The target was the RNA polymerase sigma-70 factor from Spirosomataceae.

Target sequence: METLNGTIQKVAKGDSKAFTKIYDYYREPGLRFITSIVKDNEEAENMLQEVFIKIWHRRDQINPELNFNAYLYTCLKNMAFDHLKKIDKNQQMLAQYLIKVKENHETAVDVEEIKIDMLLSAMSTLPKKRKRILQLILEEGKSYQEIAEIMRISKNTVKNQLVKAKQYLRLNMDISSAY

Starting minibinder sequence: MDAIERRLVEEARRLRLIMFLIEIEFPFSDEPGATEIFLRRMAPPLRRYRRVMRALREHRRRRAQ

This is the structural model for those sequences.
């Protein structure tokens, strides 16, 4: 089993097979993203390829400590925006794109609200002690020391209960389904 | 509690939930760069949270005078 981050580390070291894996993994979602901006499938394909060629040429500058997903989509966004500027000598295509950006912003806000609702629902299934600790932190803004005093437990117990709560929530929430 | 305080408390709550979601989505790990990625994602909501808490503290202080 190879992680995405491990594959990205291999790309940074010049592994062309790892690069193909990264390209295959991101091709379809990257293409959908660019197409949502430029509305031309052939140009979107060209932009995707150009971005990946750029990444390959700069592979020694890839920082495995940084979020590759954010890096890639920033590159895709910048490529698409630059394309719109070049072809929109008339103001019409830019105006149409700005309408779409506004719609995507509202969608991003809805996704955040959905994720919050999913979190609150998943919290209701936690054991009583863990649930109470999260409620004191998230709903009431209490510090670890305040929680330790309220619940008559050590600060280390609060920290350990939080670790277990996060592990449970990661396994029992499908945050990706909100995209 | 007055309407201004209620809005600030509700915003603080929302920002704590957002920051906790970031902790779930991007956990600290031994991987190089994981900490920097986490901090970059956390920085905007944390800055907003600090502003909200400062405003809340100032509002409560004015009401106590």
């Amino acid at each position: 089993m190879e992680t995405l981050n491990g594959t990205i580390q291999k790309v940074a070291k010049g592994d062309s097979k790892a690069f193909t894996k990264i390209y295959d993994y991101y091709r379809e979602p990257g293409l959908r993203f660019i197409t949502s901006i430029v509305k031309d499938n052939e140009e979107a394909e060209n932009m995707l390829q150009e971005v990946f060629i750029k990444i390959w040429h700069r592979r020694d500058q890839i920082n495995p400590e940084l979020n590759f997903n954010a890096y890639l989509y920033t590159c895709l966004k910048n490529m698409a925006f630059d394309h719109l500027k070049k072809i929109d000598k008339n103001q019409q295509m830019l105006a149409q794109y700005l309408i779409k950006v506004k719609e995507n912003h509202e969608t991003a806000v809805d996704v955040e609200e959905i994720k919050i609702d999913m979190l609150l629902s998943a919290m209701s299934t936690l054991p009583k002690k863990r649930k109470r600790i999260l409620q004191l932190i998230l709903e009431e803004g209490k510090s670890y020391q305040e929680i330790a005093e309220i619940m008559r437990i050590s600060k280390n117990t609060v920290k350990n209960q939080l670790v277990k709560a996060k592990q449970y929530l990661r396994l029992n929430m499908d945050i990706s389904s909100a995209y | 509690m007055d309407a201004i305080e209620r809005r600030l408390v509700e915003e603080a709550r929302r920002l704590r939930l957002i920051m906790f979601l970031i902790e779930i989505e991007f956990p600290f790990s031994d991987e190089p760069g994981a900490t920097e990625i986490f901090l970059r994602r956390m920085a905007p909501p944390l800055r907003r949270y600090r502003r909200v808490m400062r405003a809340l503290r100032e509002h409560r202080r004015r009401r106590a005078q």

All structures and changes in binding described here were predicted by computer, not measured at the bench.

The first design, E23->V + E36->D, was predicted to weaken binding greatly relative to the starting binder, which served as the baseline. In the binder's helix 1, E23 had formed a salt bridge with target K166 and a backbone hydrogen bond to target R170. Valine made neither, lying against target L169, R170 and M173 in a different pose, while D36 in helix 2 gained a hydrogen bond to target Y144. Losing the charge pair was a plausible cause, and both substitutions were discarded.

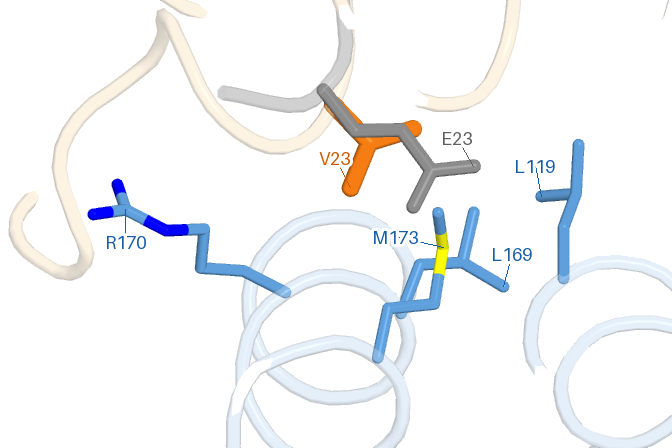
E23->V near target L119, L169, R170 and M173, with the old binder overlaid on the new pose, the old side chain gray, the new one orange and target residues blue. Only one of the repeated predictions is pictured each time, with dashes for its possible hydrogen bonds; the text follows the consensus of the predictions, so the two can differ.

With R16->K + I37->L, predicted affinity decreased sharply. R16 in binder helix 1 had hydrogen-bonded to the target backbone at I137, L138 and E139. Lysine merely rested against the first two, and the binder sat differently; binder position 37 had no stable contact in either form. Positive charge alone seemed unable to replace arginine's guanidinium group, which can donate hydrogen bonds across a broad edge.

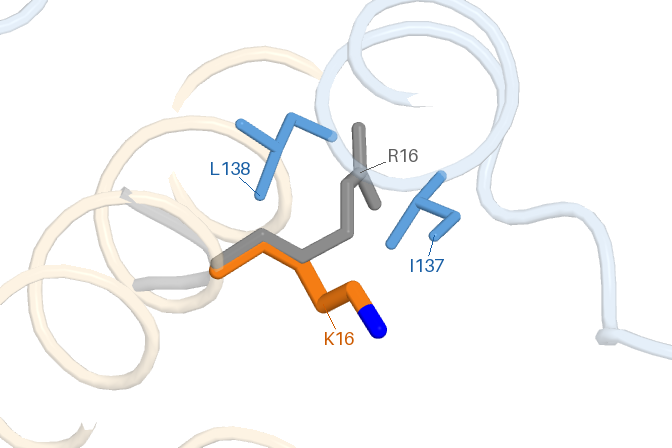
R16->K beside target I137 and L138, with the old binder overlaid on the new pose.

R16->I + G33->K was predicted to diminish binding severely. Isoleucine, whose side chain cannot donate hydrogen bonds, touched only target L138. The pose shifted, and binder R13 lost its salt bridge with target E139. Since K33 in the binder's loop found no lasting partner, position 16 was the likelier cause.

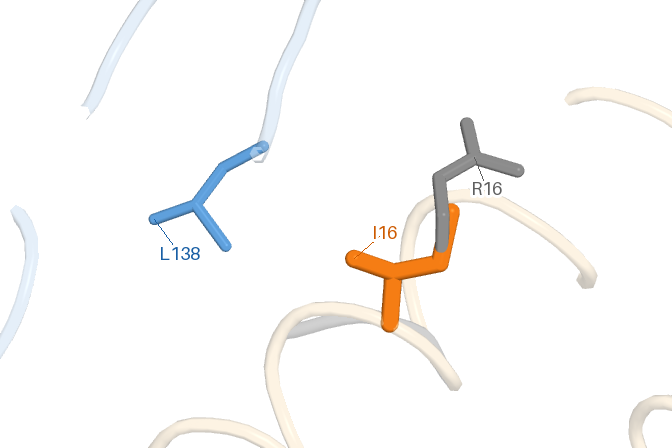
R16->I beside target L138, with the old binder overlaid on the new pose.

E36->K + R40->M left predicted affinity about the same. The pose shifted, but neither of these positions in binder helix 2 engaged the target consistently before or after, which probably explained the tolerance for altered charges. The starting binder remained the baseline.

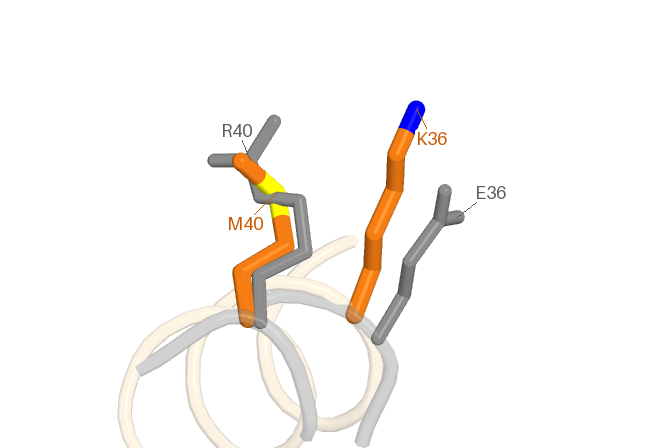
E36->K + R40->M, with the old binder overlaid on the new pose and no target residue close enough to draw.

Predicted affinity decreased steeply for F20->L + E23->V. In the baseline, F20 of helix 1 nestled among target L119, L134, L138, K166 and L169, a largely hydrophobic pocket. The smaller leucine may have filled it poorly, while valine removed the charge that paired with K166. This design could not be placed reliably on the target, so its contacts were unknown.

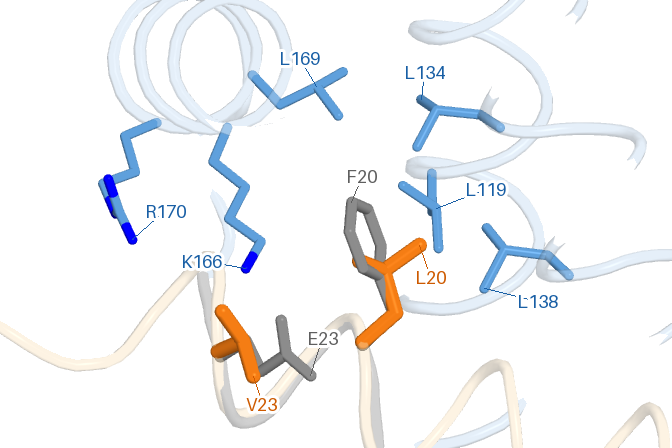
F20->L + E23->V overlaid on the baseline pose, among target L119, L134, L138, K166, L169 and R170.

The design F20->H + I24->Y was predicted to weaken binding greatly. Histidine offered a more polar ring to the leucine-rich pocket, and tyrosine added bulk where binder I24 had fitted against target L169 and R170. Either could have disrupted the fit, but no dependable pose emerged to distinguish them.

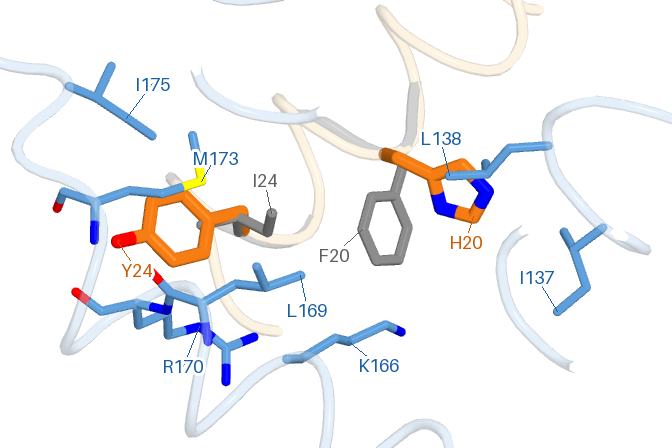
F20->H + I24->Y overlaid on the baseline pose, near target residues including L138, K166, L169 and R170.

F20->M + E25->L brought a large decrease in predicted affinity, again leaving the binder's placement uncertain. Methionine is hydrophobic but lacks phenylalanine's flat, rigid ring, and leucine could not reproduce the salt bridge from binder E25 to target K115. The replacements of F20 together suggested a preference for a large nonpolar ring, although each came with another interface substitution.

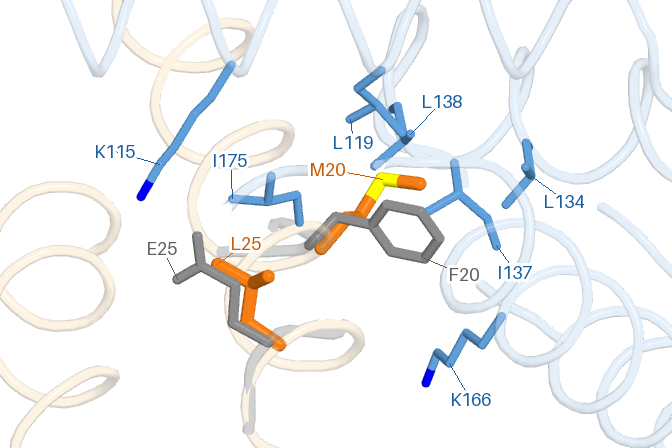
F20->M + E25->L overlaid on the baseline pose, near target residues including K115, L119, L138 and I175.

R16->L + A34->D was predicted to diminish binding markedly. Leucine kept contact with target L138 but lost arginine's hydrogen bonds, as lysine and isoleucine had. In the shifted pose, binder D34 grazed target N69 and binder F28 reached target N67 and N69, while binder E23 no longer lay against target K166. The new contacts apparently could not offset the losses, and the baseline was still the starting sequence.

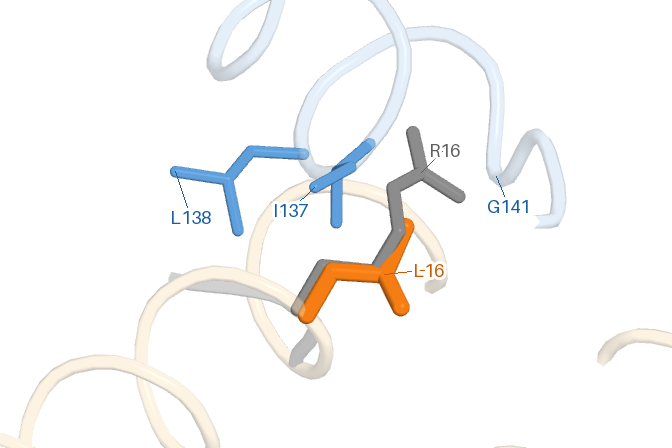
R16->L near target I137, L138 and G141, with the old binder overlaid on the new pose.

With R54->L + A55->L, predicted affinity increased. Neither position in binder helix 2 had held a stable contact before; now L54 met target I87, and L55 lay against target L94 and Y97. The pose shifted, bringing binder I4, E11 and R51 against target L98, V101 and Y97, respectively. The leucines probably helped by covering an additional hydrophobic surface, though their separate contributions were unknown. This design became the baseline.

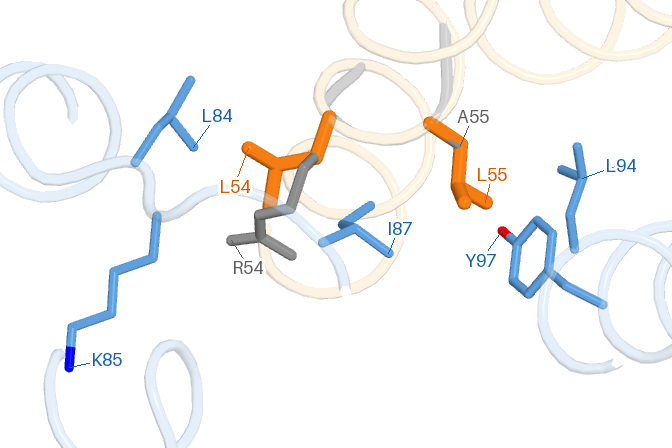
R54->L + A55->L near target L84, K85, I87, L94 and Y97, with the old binder overlaid on the new pose.

Adding L17->F + R50->I was predicted to strengthen binding further. In binder helix 1, L17 had touched target I116 and L138; phenylalanine kept both and also reached L119, L120 and E139. In helix 2, R50 had hydrogen-bonded to the target backbone at A80 and H83 and touched L84, whereas isoleucine made nonpolar contacts with A80, F81 and L84. Binder A43 and R47 also engaged target I37, and binder L54 moved from target I87 to K85. Fuller hydrophobic packing at either site could have explained the gain, and both substitutions joined the baseline.

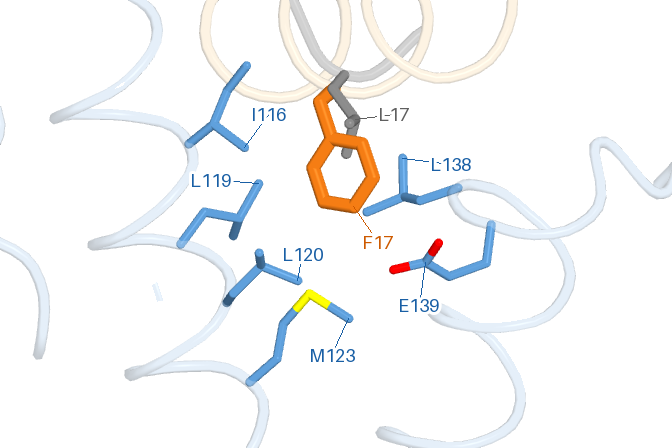
L17->F among target I116, L119, L120, M123, L138 and E139.

Predicted affinity decreased with P27->R + I50->L, and the pair was dropped. Leucine retained isoleucine's target partners, A80, F81 and L84, but arginine in the binder's loop only brushed target R170, where proline had rested. The pose shifted: binder R14 lost its salt bridge with target E112, and binder E23 gained one with target K77. A loosened loop or repulsion between the arginines might have been responsible, though leucine's different shape could not be excluded.

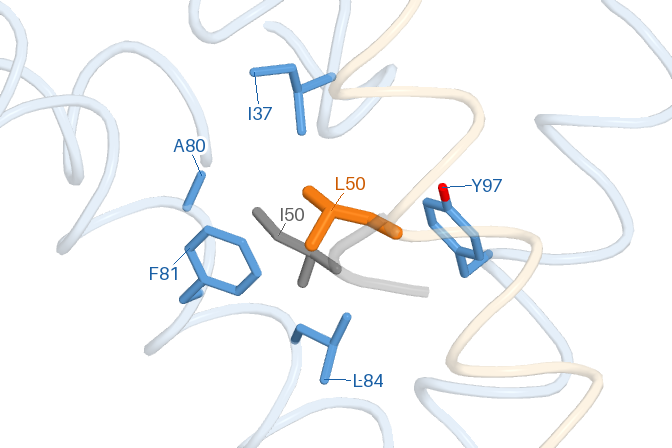
I50->L near target I37, A80, F81, L84 and Y97.

I24->L + T35->I made no appreciable difference to predicted binding. Leucine preserved the contacts of binder I24 and added target K166. In binder helix 2, I35 stayed against target Y26 and exchanged threonine's hydrogen bond to target N69 for simple packing. Gains may have balanced losses, which included the salt bridge from binder E25 to target K115. The baseline was retained.

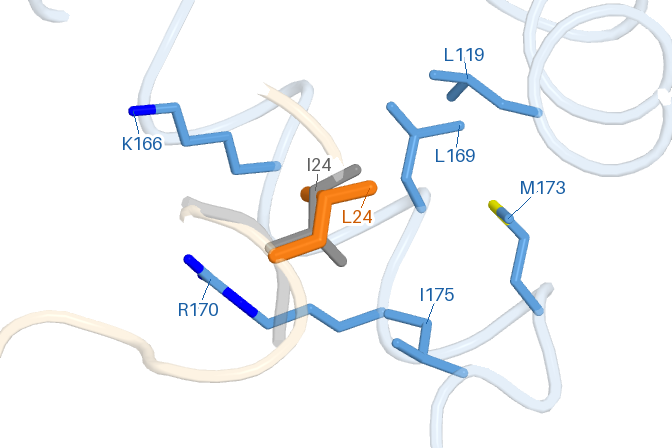
I24->L among target L119, K166, L169, R170, M173 and I175.

Predicted affinity held roughly steady with F28->E + T35->I. The binder's loop residue F28 had lain against target N69, A70 and Y73, whereas glutamate touched only N67. Binder I35 contacted target Y26, P29 and N69. The contacts did not clearly explain why losing the ring cost so little, and neither substitution was kept.

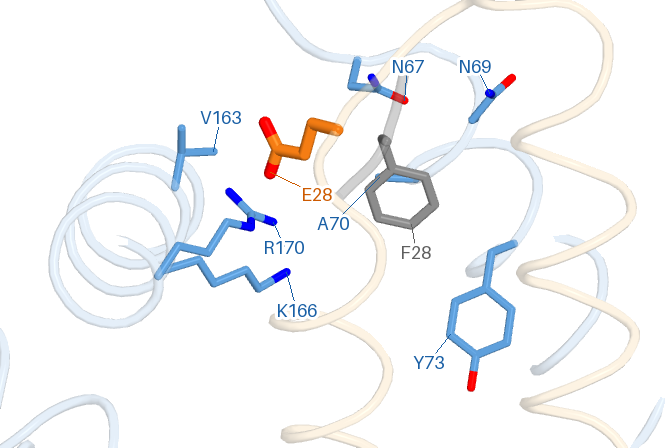
F28->E near target residues including N67, N69, A70 and Y73.

For T35->I + E36->D, predicted binding was essentially unchanged, and the baseline stood. Binder E36 by now touched target P29 and formed a salt bridge with target R32, and the shorter aspartate preserved both interactions. Isoleucine again lay against target Y26 and N69, suggesting that threonine's hydrogen bond was replaceable.

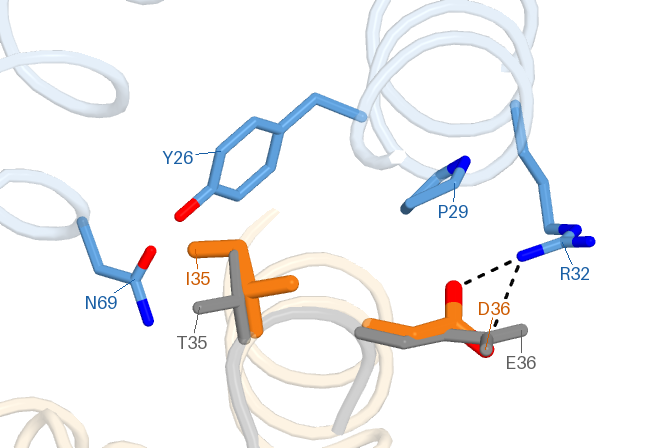
T35->I + E36->D beside target Y26, P29, R32 and N69.

E25->K + E58->R was predicted neither to boost nor to diminish binding appreciably, and was not adopted. Binder K25 lost the salt bridge to target K115 and only skimmed I175 and S177. Near the end of binder helix 2, E58 had leaned on target Q91, while arginine made glancing contact with D88, K89 and Q91. Neither glutamate therefore appeared essential in this baseline.

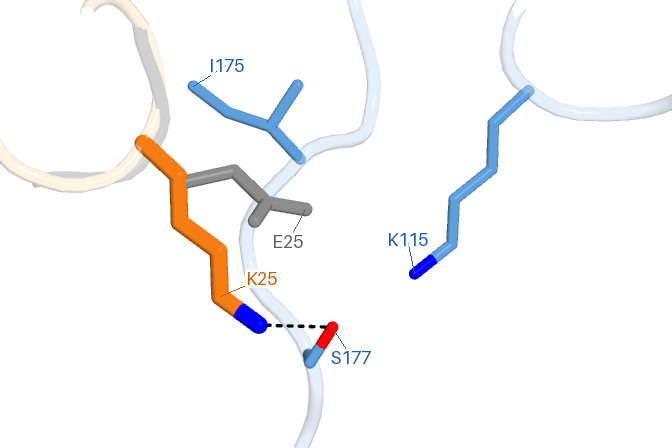
E25->K near target K115, I175 and S177.

The best design overall carried L17->F + R50->I + R54->L + A55->L and was predicted to bind far more strongly than the starting binder, with a confidently modelled interface.

Final sequence: MDAIERRLVEEARRLRFIMFLIEIEFPFSDEPGATEIFLRRMAPPLRRYIRVMLLLREHRRRRAQ

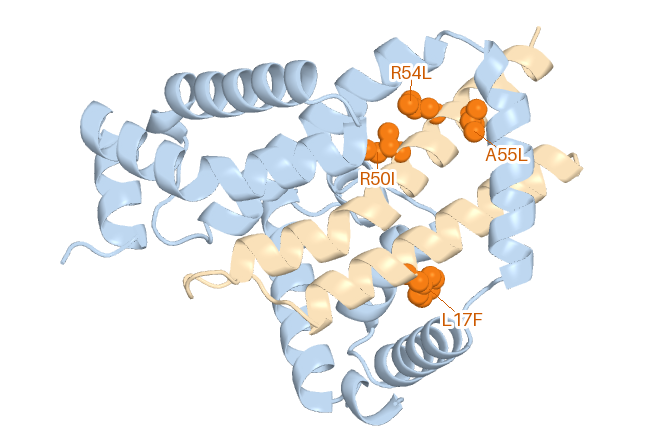
The final complex, with the target pale blue, the binder pale orange and the side chains that differ from the start as orange spheres.

On binder helix 1, the predictions favored arginine at position 16 to hydrogen-bond with the target backbone at I137 to E139, phenylalanines at 17 and 20 against the hydrophobic surface around target L119 and L138, glutamate at 23 facing target K166, and isoleucine or leucine at 24. On helix 2, they favored aliphatic side chains: isoleucine at 50 against target A80, F81 and L84, and leucines at 54 and 55 reaching target L84, L94 and Y97. Binder positions 25, 28, 35, 36 and 58 tolerated the replacements tried once this broader interface had formed.

Because substitutions came in pairs, these preferences remained inferences. The changes to avoid were those that accompanied weaker predicted binding: replacing binder R16 (even with lysine) or F20, removing the charge at 23, placing tyrosine at 24, or combining arginine at 27 with leucine at 50.